Designing an antibody Fv against KhpA

The surface this antibody Fv covers spans strands, neighbouring helices and loops of KhpA, an RNA-binding protein from Actinomycetes. It is rich in arginine, with aspartates and hydrophobic side chains in between.

The target sequence is: MLAQAVEHLIKNIVDFPDDVSVRSHENARGELLRVRVNPEDIGRVIGRNGRTANAVRTVAQAISDHKIRVDIMDVRR

The starting binder is: VH: EVQLVQSGAEVKKPGSSVKVSCKASGGTFSNSAFSWVRQAPGQGLEWMGGIMLIFDDANYAQKFQGRVTITADESTSTAYMELSSLRSEDTAVYYCARAEGIITSGFILPPSWGQGTLVTVSS VL: NFMLTQPHSVSESPGKTVTISCTRSSGSILDDYIYWYQQRPGSAPTTVIYRYRERPSGVPDRFSGSIDSSSNSASLTISGLKTEDEADYYCQSVDVYNDRFVFGGGTKLTVL

The two are predicted to dock like this:
């Protein structure tokens, strides 16, 4: 399942893996993966110039048969 | 640093079309999301639509569906907004705004704004 | 579909602190980031806060953003008010489910 794969990937990048969640939403434009991370991990997950976030999206898109969007934000503020 | 330079002011007759350009310099163009936002005199900001370049995927506010077309040309690093069937109430300043990222609600970098393009629709 | 509601205007004296609210009508303020834009008369908007509370380079630290889940709102706070802060301020979010940007109606800040 794509959401579980992305969740596993993100948990291996961050300092607070128990705060990671990935939810899948589908609409007419494809599948949206909503990623939540600890506020202290948001910079690590985005990466310099967005490189890490783009890599996550690229992997998710490469292993799927449909359009994938990825939305990353911190939890609780 | 991303800079957005828009095409110059235009005066149009009712029923015609206008195409506004937004040239980006700096940043990674292909990872961009562009939005078009207009502001009528004395009014607030109104979202018209946007395009996510990585998908070549445009989305439009319902109010403008059927009249607006948003496109981009990667070779020139330029986004476009075309509004057809112009009316006097379409008189406004039209802004482009750019965010780098692959995500729909979490901009990776702060949005950059173009300088605006005044479009005046008068008979 | 949700809306963002801002007060129409606020005013305060130089050196004081003002807070501008942005209330989300449905769904949670925690579901989608809030951005804040400043627009001086005759000028394009500029970003003063992104992702709820982050300040772009060049924006003074007297500008801050916050959220309050109990009132389902975000706030822009400007301390040490200066006359140059007199502007229109807009909050913005993204309705991710419907793939559209949502702007608040704007707040005119007057510095007396």
């Amino acid at each position: 399942m794509l959401a579980q794969a992305v969740e596993h990937l993100i948990k291996n990048i961050v300092d607070f893996p128990d705060d990671v969640s990935v939810r899948s939403h589908e609409n007419a434009r494809g599948e949206l993966l909503r990623v939540r991370v600890n506020p202290e991990d948001i910079g690590r997950v985005i990466g310099r110039n967005g490189r890490t976030a783009n890599a996550v999206r690229t992997v998710a898109q490469a292993i799927s048969d449909h359009k994938i969007r990825v939305d990353i934000m911190d939890v609780r503020r | 640093e991303v800079q957005l330079v828009q095409s110059g002011a235009e005066v149009k007759k009712p029923g015609s079309s206008v195409k506004v350009s937004c040239k980006a310099s700096g940043g990674t163009f292909s990872n961009s999301a562009f939005s078009w936002v207009r502001q009528a005199p004395g009014q607030g900001l109104e979202w018209m639509g946007g395009i996510m370049l990585i998908f070549d995927d445009a989305n439009y506010a319902q109010k403008f569906q059927g009249r607006v077309t948003i496109t981009a040309d990667e070779s020139t690093s330029t986004a476009y907004m075309e509004l057809s069937s112009l009316r006097s109430e379409d008189t406004a300043v039209y802004y482009c705004a750019r965010a780098e990222g692959i995500i729909t609600s979490g901009f990776i970098l702060p949005p950059s704004w173009g300088q605006g393009t005044l479009v005046t629709v008068s008979s | 579909n949700f809306m963002l509601t801002q007060p129409h205007s606020v005013s305060e004296s130089p050196g004081k602190t003002v807070t501008i609210s942005c209330t989300r009508s449905s769904g949670s303020i925690l579901d989608d980031y809030i951005y804040w834009y400043q627009q001086r008369p005759g000028s394009a908007p500029t970003t003063v806060i992104y992702r709820y509370r982050e300040r772009p380079s060049g924006v003074p630290d007297r500008f801050s953003g916050s959220i309050d889940s109990s009132s389902n709102s975000a706030s822009l706070t400007i301390s040490g008010l200066k006359t140059e802060d007199e502007a229109d301020y807009y909050c913005q979010s993204v309705d991710v489910y419907n793939d559209r940007f949502v702007f608040g109606g704007g707040t005119k800040l007057t510095v007396l």

Every structure described here, and every gain, loss or tie, is a computational estimate rather than a measurement. Binder residues are marked heavy or light, and all others belong to the target. Numbering runs sequentially along each chain. Each round modifies the running best, initially the starting binder.

How does heavy D57S compare with the starting binder? This CDR-H2 aspartate forms salt bridges with target R29 and K67. The variant probably performs about as well, so the running best stays. Serine gives up the bridges and only grazes R29, which suggests that these charge pairs add little net benefit here.

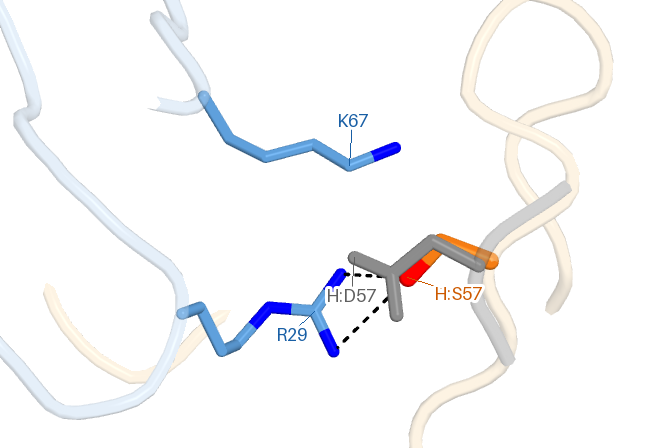
Heavy D57S is shown near target R29 and K67, with the old side chain gray, the new one orange and target residues blue. Throughout, dashed lines are the polar contacts of just the one model drawn; some don't hold up in repeat predictions, and the text doesn't count them.

Is heavy F55Y bad news for binding? The phenylalanine, also in CDR-H2, rests against target K67. No, the prediction is a large improvement, and the change is carried forward. Tyrosine lies against R57 and R69 and hydrogen-bonds to the backbone of V70, while heavy D57 gains a salt bridge to R69. The added hydroxyl plausibly anchors the ring to the target strand, with the arginines supporting it.

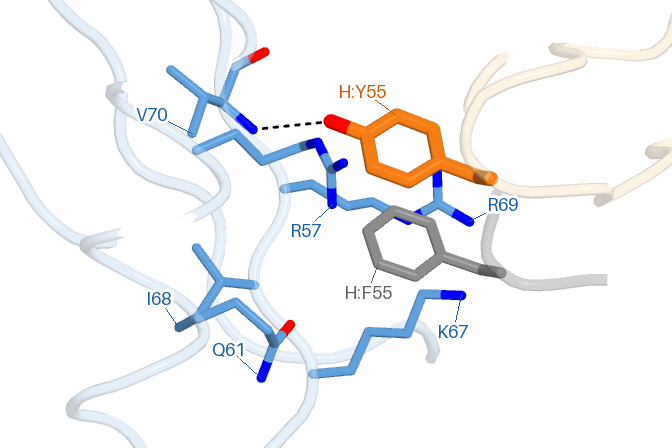
Heavy F55Y is shown with target R57, K67, R69 and V70.

Would light R51F/D99W disrupt binding? The CDR-L2 arginine brushes target I42, while the CDR-L3 aspartate forms salt bridges with R29 and R69. Yes, binding is predicted to weaken, and the pair is dropped. Phenylalanine finds no lasting contact, and tryptophan only skims those arginines. Replacing a negative charge with bulk beside a basic patch is a likely cost, though the two changes are not tested separately.

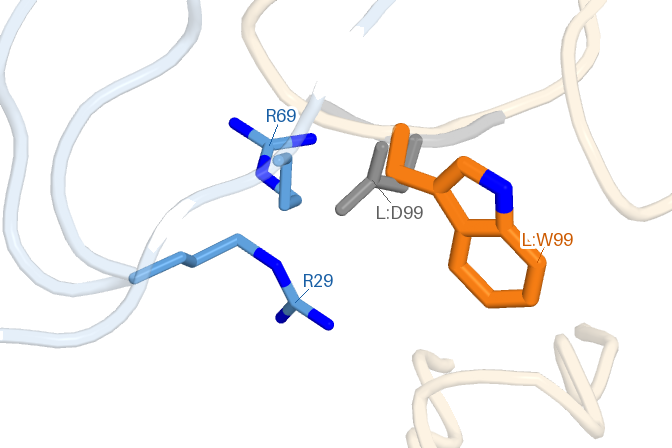
Light D99W is shown with target R29 and R69.

How does light L30W/V96K fare against the running best? The CDR-L1 leucine touches target R76, and the CDR-L3 valine sits against L32, R34 and D71. The pair probably underperforms and is set aside. Tryptophan reaches R76 and R77. Lysine forms a salt bridge with D71, but leaves L32 and brings its positive charge close to R34. Repulsion and lost hydrophobic contact may outweigh the bridge, although tryptophan could also contribute.

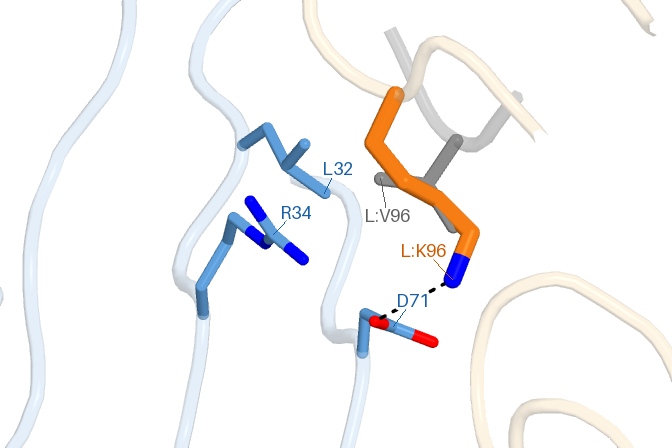
Light V96K is shown with target L32, R34 and D71.

Does heavy I103K spell trouble for binding? This CDR-H3 isoleucine lies along target V70, D71 and I72. No, it is predicted to be neither good nor bad, and isoleucine stays. Lysine pairs with D71, while neighbouring heavy I102 loses contact with G50 and N54. The salt bridge may simply offset the lost packing.

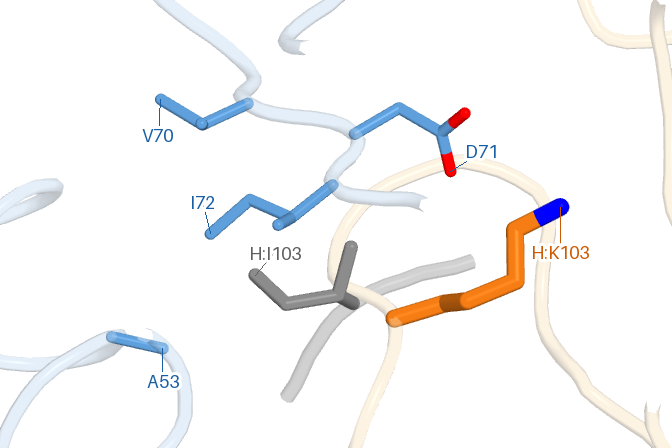
Heavy I103K is shown with target A53, V70, D71 and I72.

Would heavy N59Q disturb binding? The CDR-H2 asparagine touches target R29 and hydrogen-bonds to it. No, modelled binding looks undisturbed, and the running best stands. Glutamine still touches R29 without the hydrogen bond, so that bond seems to matter little.

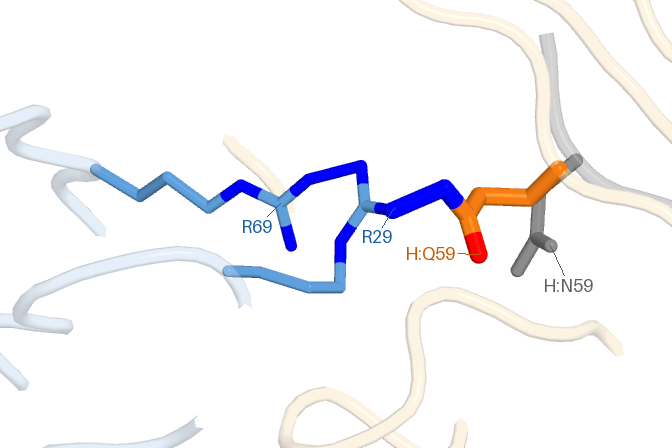
Heavy N59Q is shown with target R29 and R69.

What does light Y33R do to this binder? The CDR-L1 tyrosine rests on target M73 and D74, hydrogen-bonding to both the backbone and side chain of D74. The variant probably falls short of the running best and is not kept. Arginine instead pairs with D71 and bonds to the backbone of I72, while heavy CDR-H3 loses contacts with I46, D71 and I72. It appears both to sacrifice the ring's fit and to unsettle a neighbouring loop.

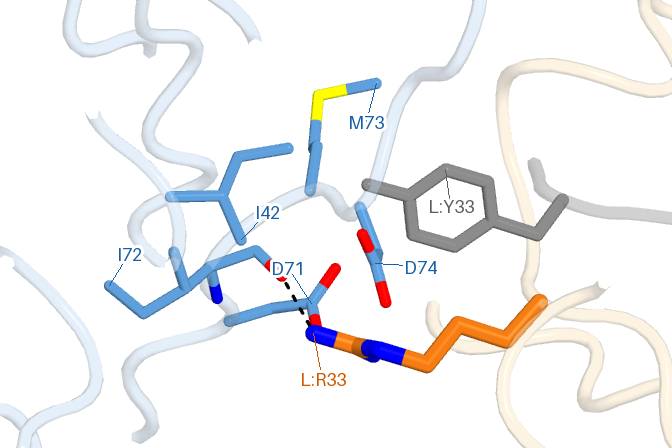
Light Y33R is shown with target D71, I72, M73 and D74.

Is heavy E100Y bad for binding? The CDR-H3 glutamate makes only glancing contact with target N49. No, the computed effect is about neutral, and glutamate remains. Tyrosine scarcely reaches N49 either, so the position probably lies too far toward the margin for this swap to matter.

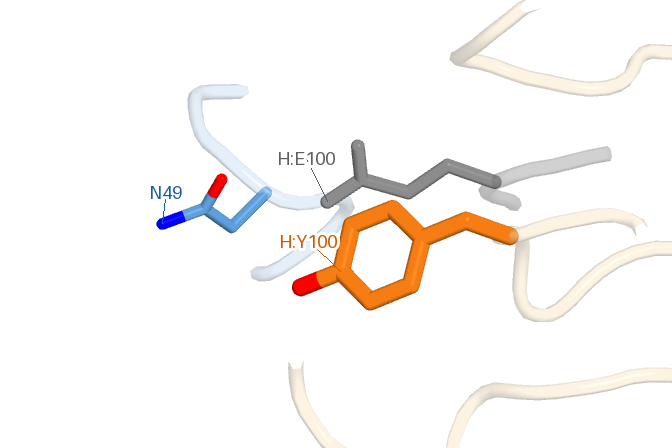
Heavy E100Y is shown with target N49.

Would light D32Y disrupt binding? This CDR-L1 aspartate forms a salt bridge with target R34 but sits near the like charge of D71. Yes, predicted binding suffers badly, and the change is rejected. Tyrosine makes no stable contact, and backbone hydrogen bonds from heavy S105 to D71 and light D31 to R36 disappear. A small acid facing R34 seems to help seat the surrounding loops, despite the nearby negative charge.

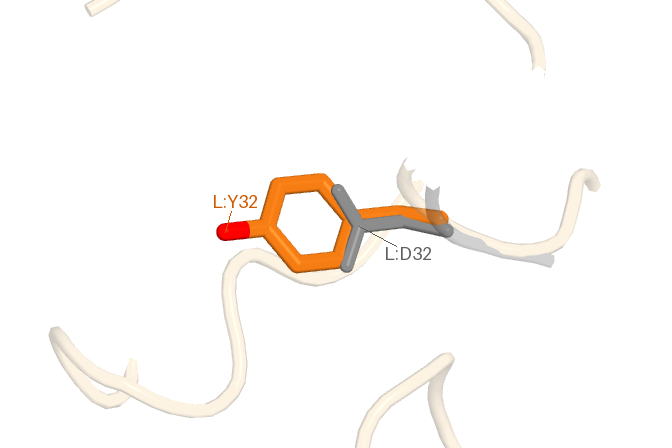
Light D32Y is shown with the old binder laid onto the new pose and no target residue close enough to draw.

How does heavy N59E with light V96N measure up? The heavy asparagine hydrogen-bonds to target R29, and the light valine contacts L32, R34 and D71. The combination probably does worse than the running best and is discarded. Glutamate forms a salt bridge with R29, and the new asparagine hydrogen-bonds to D71, but neither it nor light Y97 holds on to L32. Both polar replacements for light V96 thus accompany a decline, hinting that hydrophobic contact matters, though neither is tested alone.

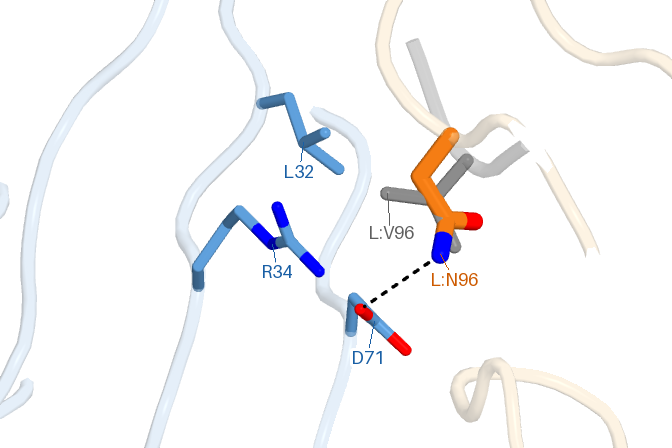
Light V96N is shown with target L32, R34 and D71.

Is heavy I103S/I108L bad news for the binder? In CDR-H3, the first isoleucine lies along target V70, D71 and I72, and the second meets I46. No, the prediction is good news, and the pair joins the running best. Serine hydrogen-bonds to D71 and the backbone of I72, while leucine keeps the I46 contact. A small polar group may suit the strand, or leucine may fit the helix better; neither can take sole credit.

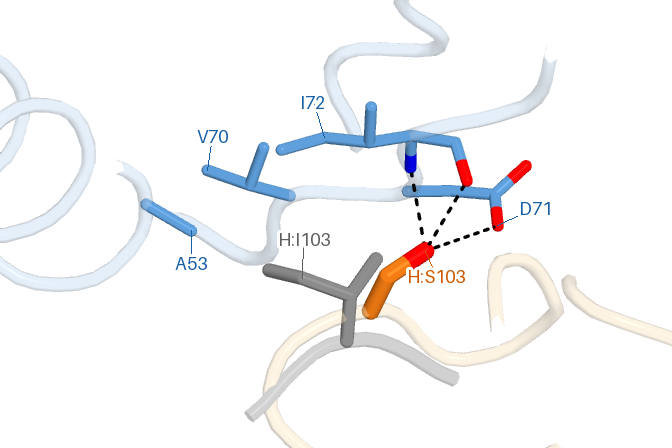
Heavy I103S is shown with target A53, V70, D71 and I72.

Would heavy G106A/L108T interfere with binding? The CDR-H3 glycine lightly brushes target I46, D71 and I72, and the leucine leans on I46. Yes, binding is expected to weaken, so neither change is kept. Alanine adds no firm contact, and threonine still meets I46, so the local contacts do not explain the decline. The loop may need glycine's flexibility, or I46 may prefer a more hydrophobic partner.

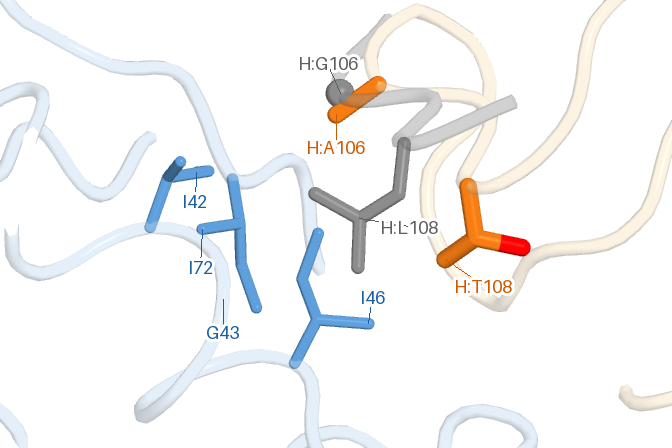
Heavy G106A/L108T is shown with target I42, G43, I46 and I72.

How does heavy S103H compare with the running best? The serine hydrogen-bonds to target D71 and the backbone of I72. The variant is probably an even match, and serine stays. Histidine lies against D71 without those bonds, suggesting that they are not essential and that this position accepts different ways of meeting the strand.

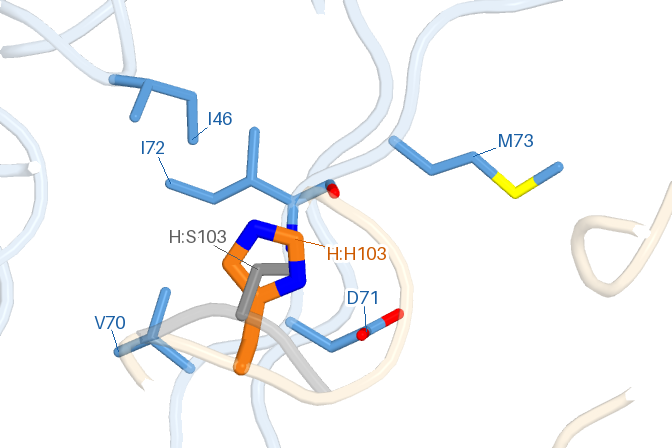
Heavy S103H is shown with target V70, D71, I72 and M73.

Is heavy N59Q bad news in the current running best? Here the asparagine only just reaches target R29. No, it is again predicted to make little difference and is not adopted. Glutamine makes fuller contact with R29, and heavy I102 regains N54, but these additions apparently count for little.

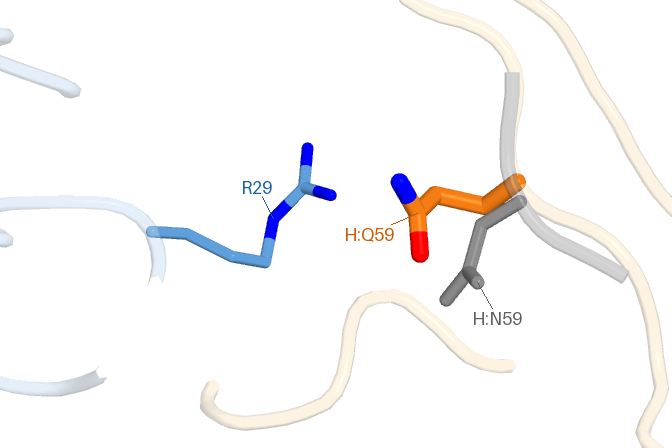
Heavy N59Q is shown with target R29.

Would heavy Y55W with light Y52Q disrupt binding? The heavy tyrosine contacts target R57 and R69 and bonds to the V70 backbone; the light one, in CDR-L2, covers M73 and R76. Yes, computed binding declines, and both tyrosines stay. Of those partners, tryptophan retains only R57 and glutamine only R76. Losing the V70 bond is a plausible cause, given the result for heavy F55Y, but losing M73 may matter too.

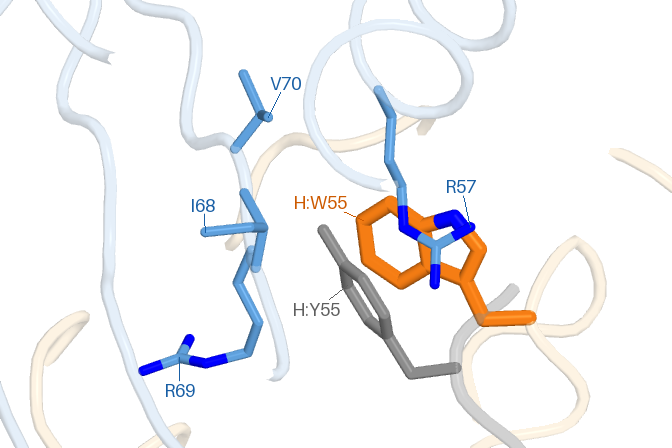
Heavy Y55W is shown with target R57, I68, R69 and V70.

What is the effect of light Y33E/Y52P? Both tyrosines touch target M73, with the first also bonding to D74 and the second resting on R76. The pair probably performs far worse than the running best and is dropped. Glutamate keeps M73 and pairs with R76 but loses the D74 bonds, while proline touches only R76. Removing both rings likely strips support from this stretch, and proline may also distort its loop.

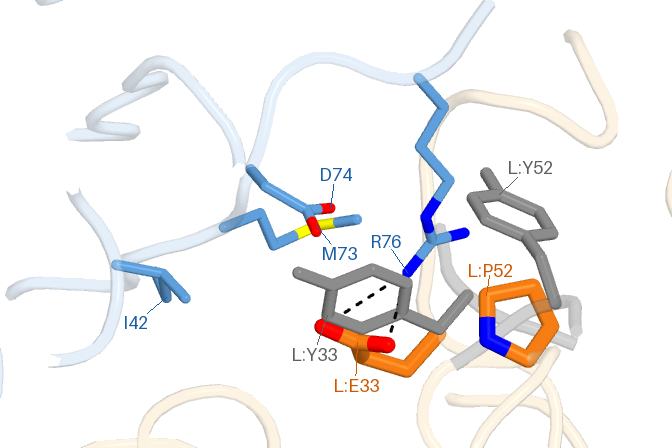
Light Y33E/Y52P is shown with target I42, M73, D74 and R76.

Is light R53T bad news for binding? This CDR-L2 arginine sits close to target R76, another positive charge. No, predicted binding improves, and the change is carried forward. Threonine hydrogen-bonds to R76, while light R51 gains a salt bridge with D74 and a backbone hydrogen bond to R76. Easing the repulsion probably lets the loop settle against the target.

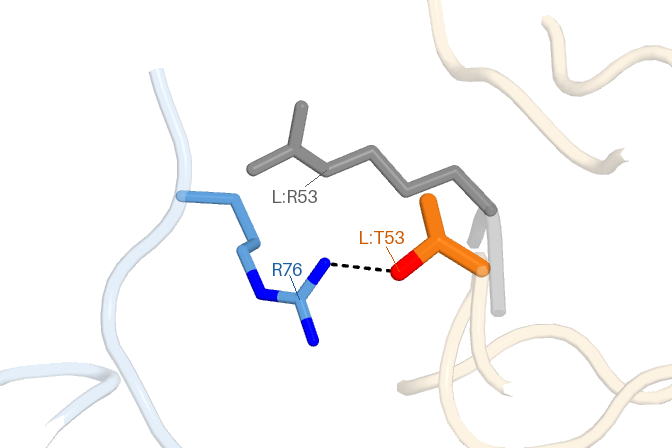
Light R53T is shown with target R76.

The best design overall carries heavy F55Y/I103S/I108L and light R53T. It is predicted to bind far better than the start, and its interface is modelled with confidence.

Its sequence is: VH: EVQLVQSGAEVKKPGSSVKVSCKASGGTFSNSAFSWVRQAPGQGLEWMGGIMLIYDDANYAQKFQGRVTITADESTSTAYMELSSLRSEDTAVYYCARAEGISTSGFLLPPSWGQGTLVTVSS VL: NFMLTQPHSVSESPGKTVTISCTRSSGSILDDYIYWYQQRPGSAPTTVIYRYTERPSGVPDRFSGSIDSSSNSASLTISGLKTEDEADYYCQSVDVYNDRFVFGGGTKLTVL

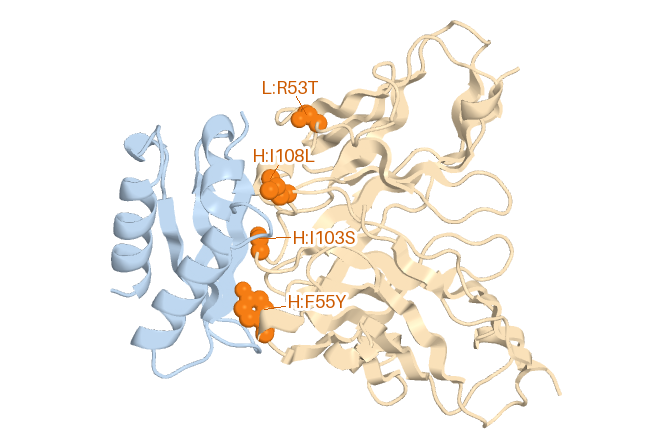
The whole final complex is shown with the target pale blue, the binder pale orange and side chains that differ from the start as orange spheres.

For this target, the predictions favor tyrosines that combine packing with hydrogen bonds: heavy Y55 against R57, R69 and the V70 backbone, and light Y33 against M73 and D74. They also favor a small acid at light 32 facing R34, and a neutral polar side chain at light 53 beside R76. Paired changes give less certain support for an acid at light 99, a compact hydrophobic residue at light 96, a ring at light 52, glycine at heavy 106 and leucine at heavy 108. Heavy CDR-H3 follows the target strand from V70 to I72, with room for variety at heavy 103, while heavy 57, 59 and 100 tolerate the single changes tried.

The predictions argue against putting bulky rings in place of light D32 or D99, placing positive charge at light 53 or 96 beside target arginines, and trading a well-seated tyrosine for a new salt bridge.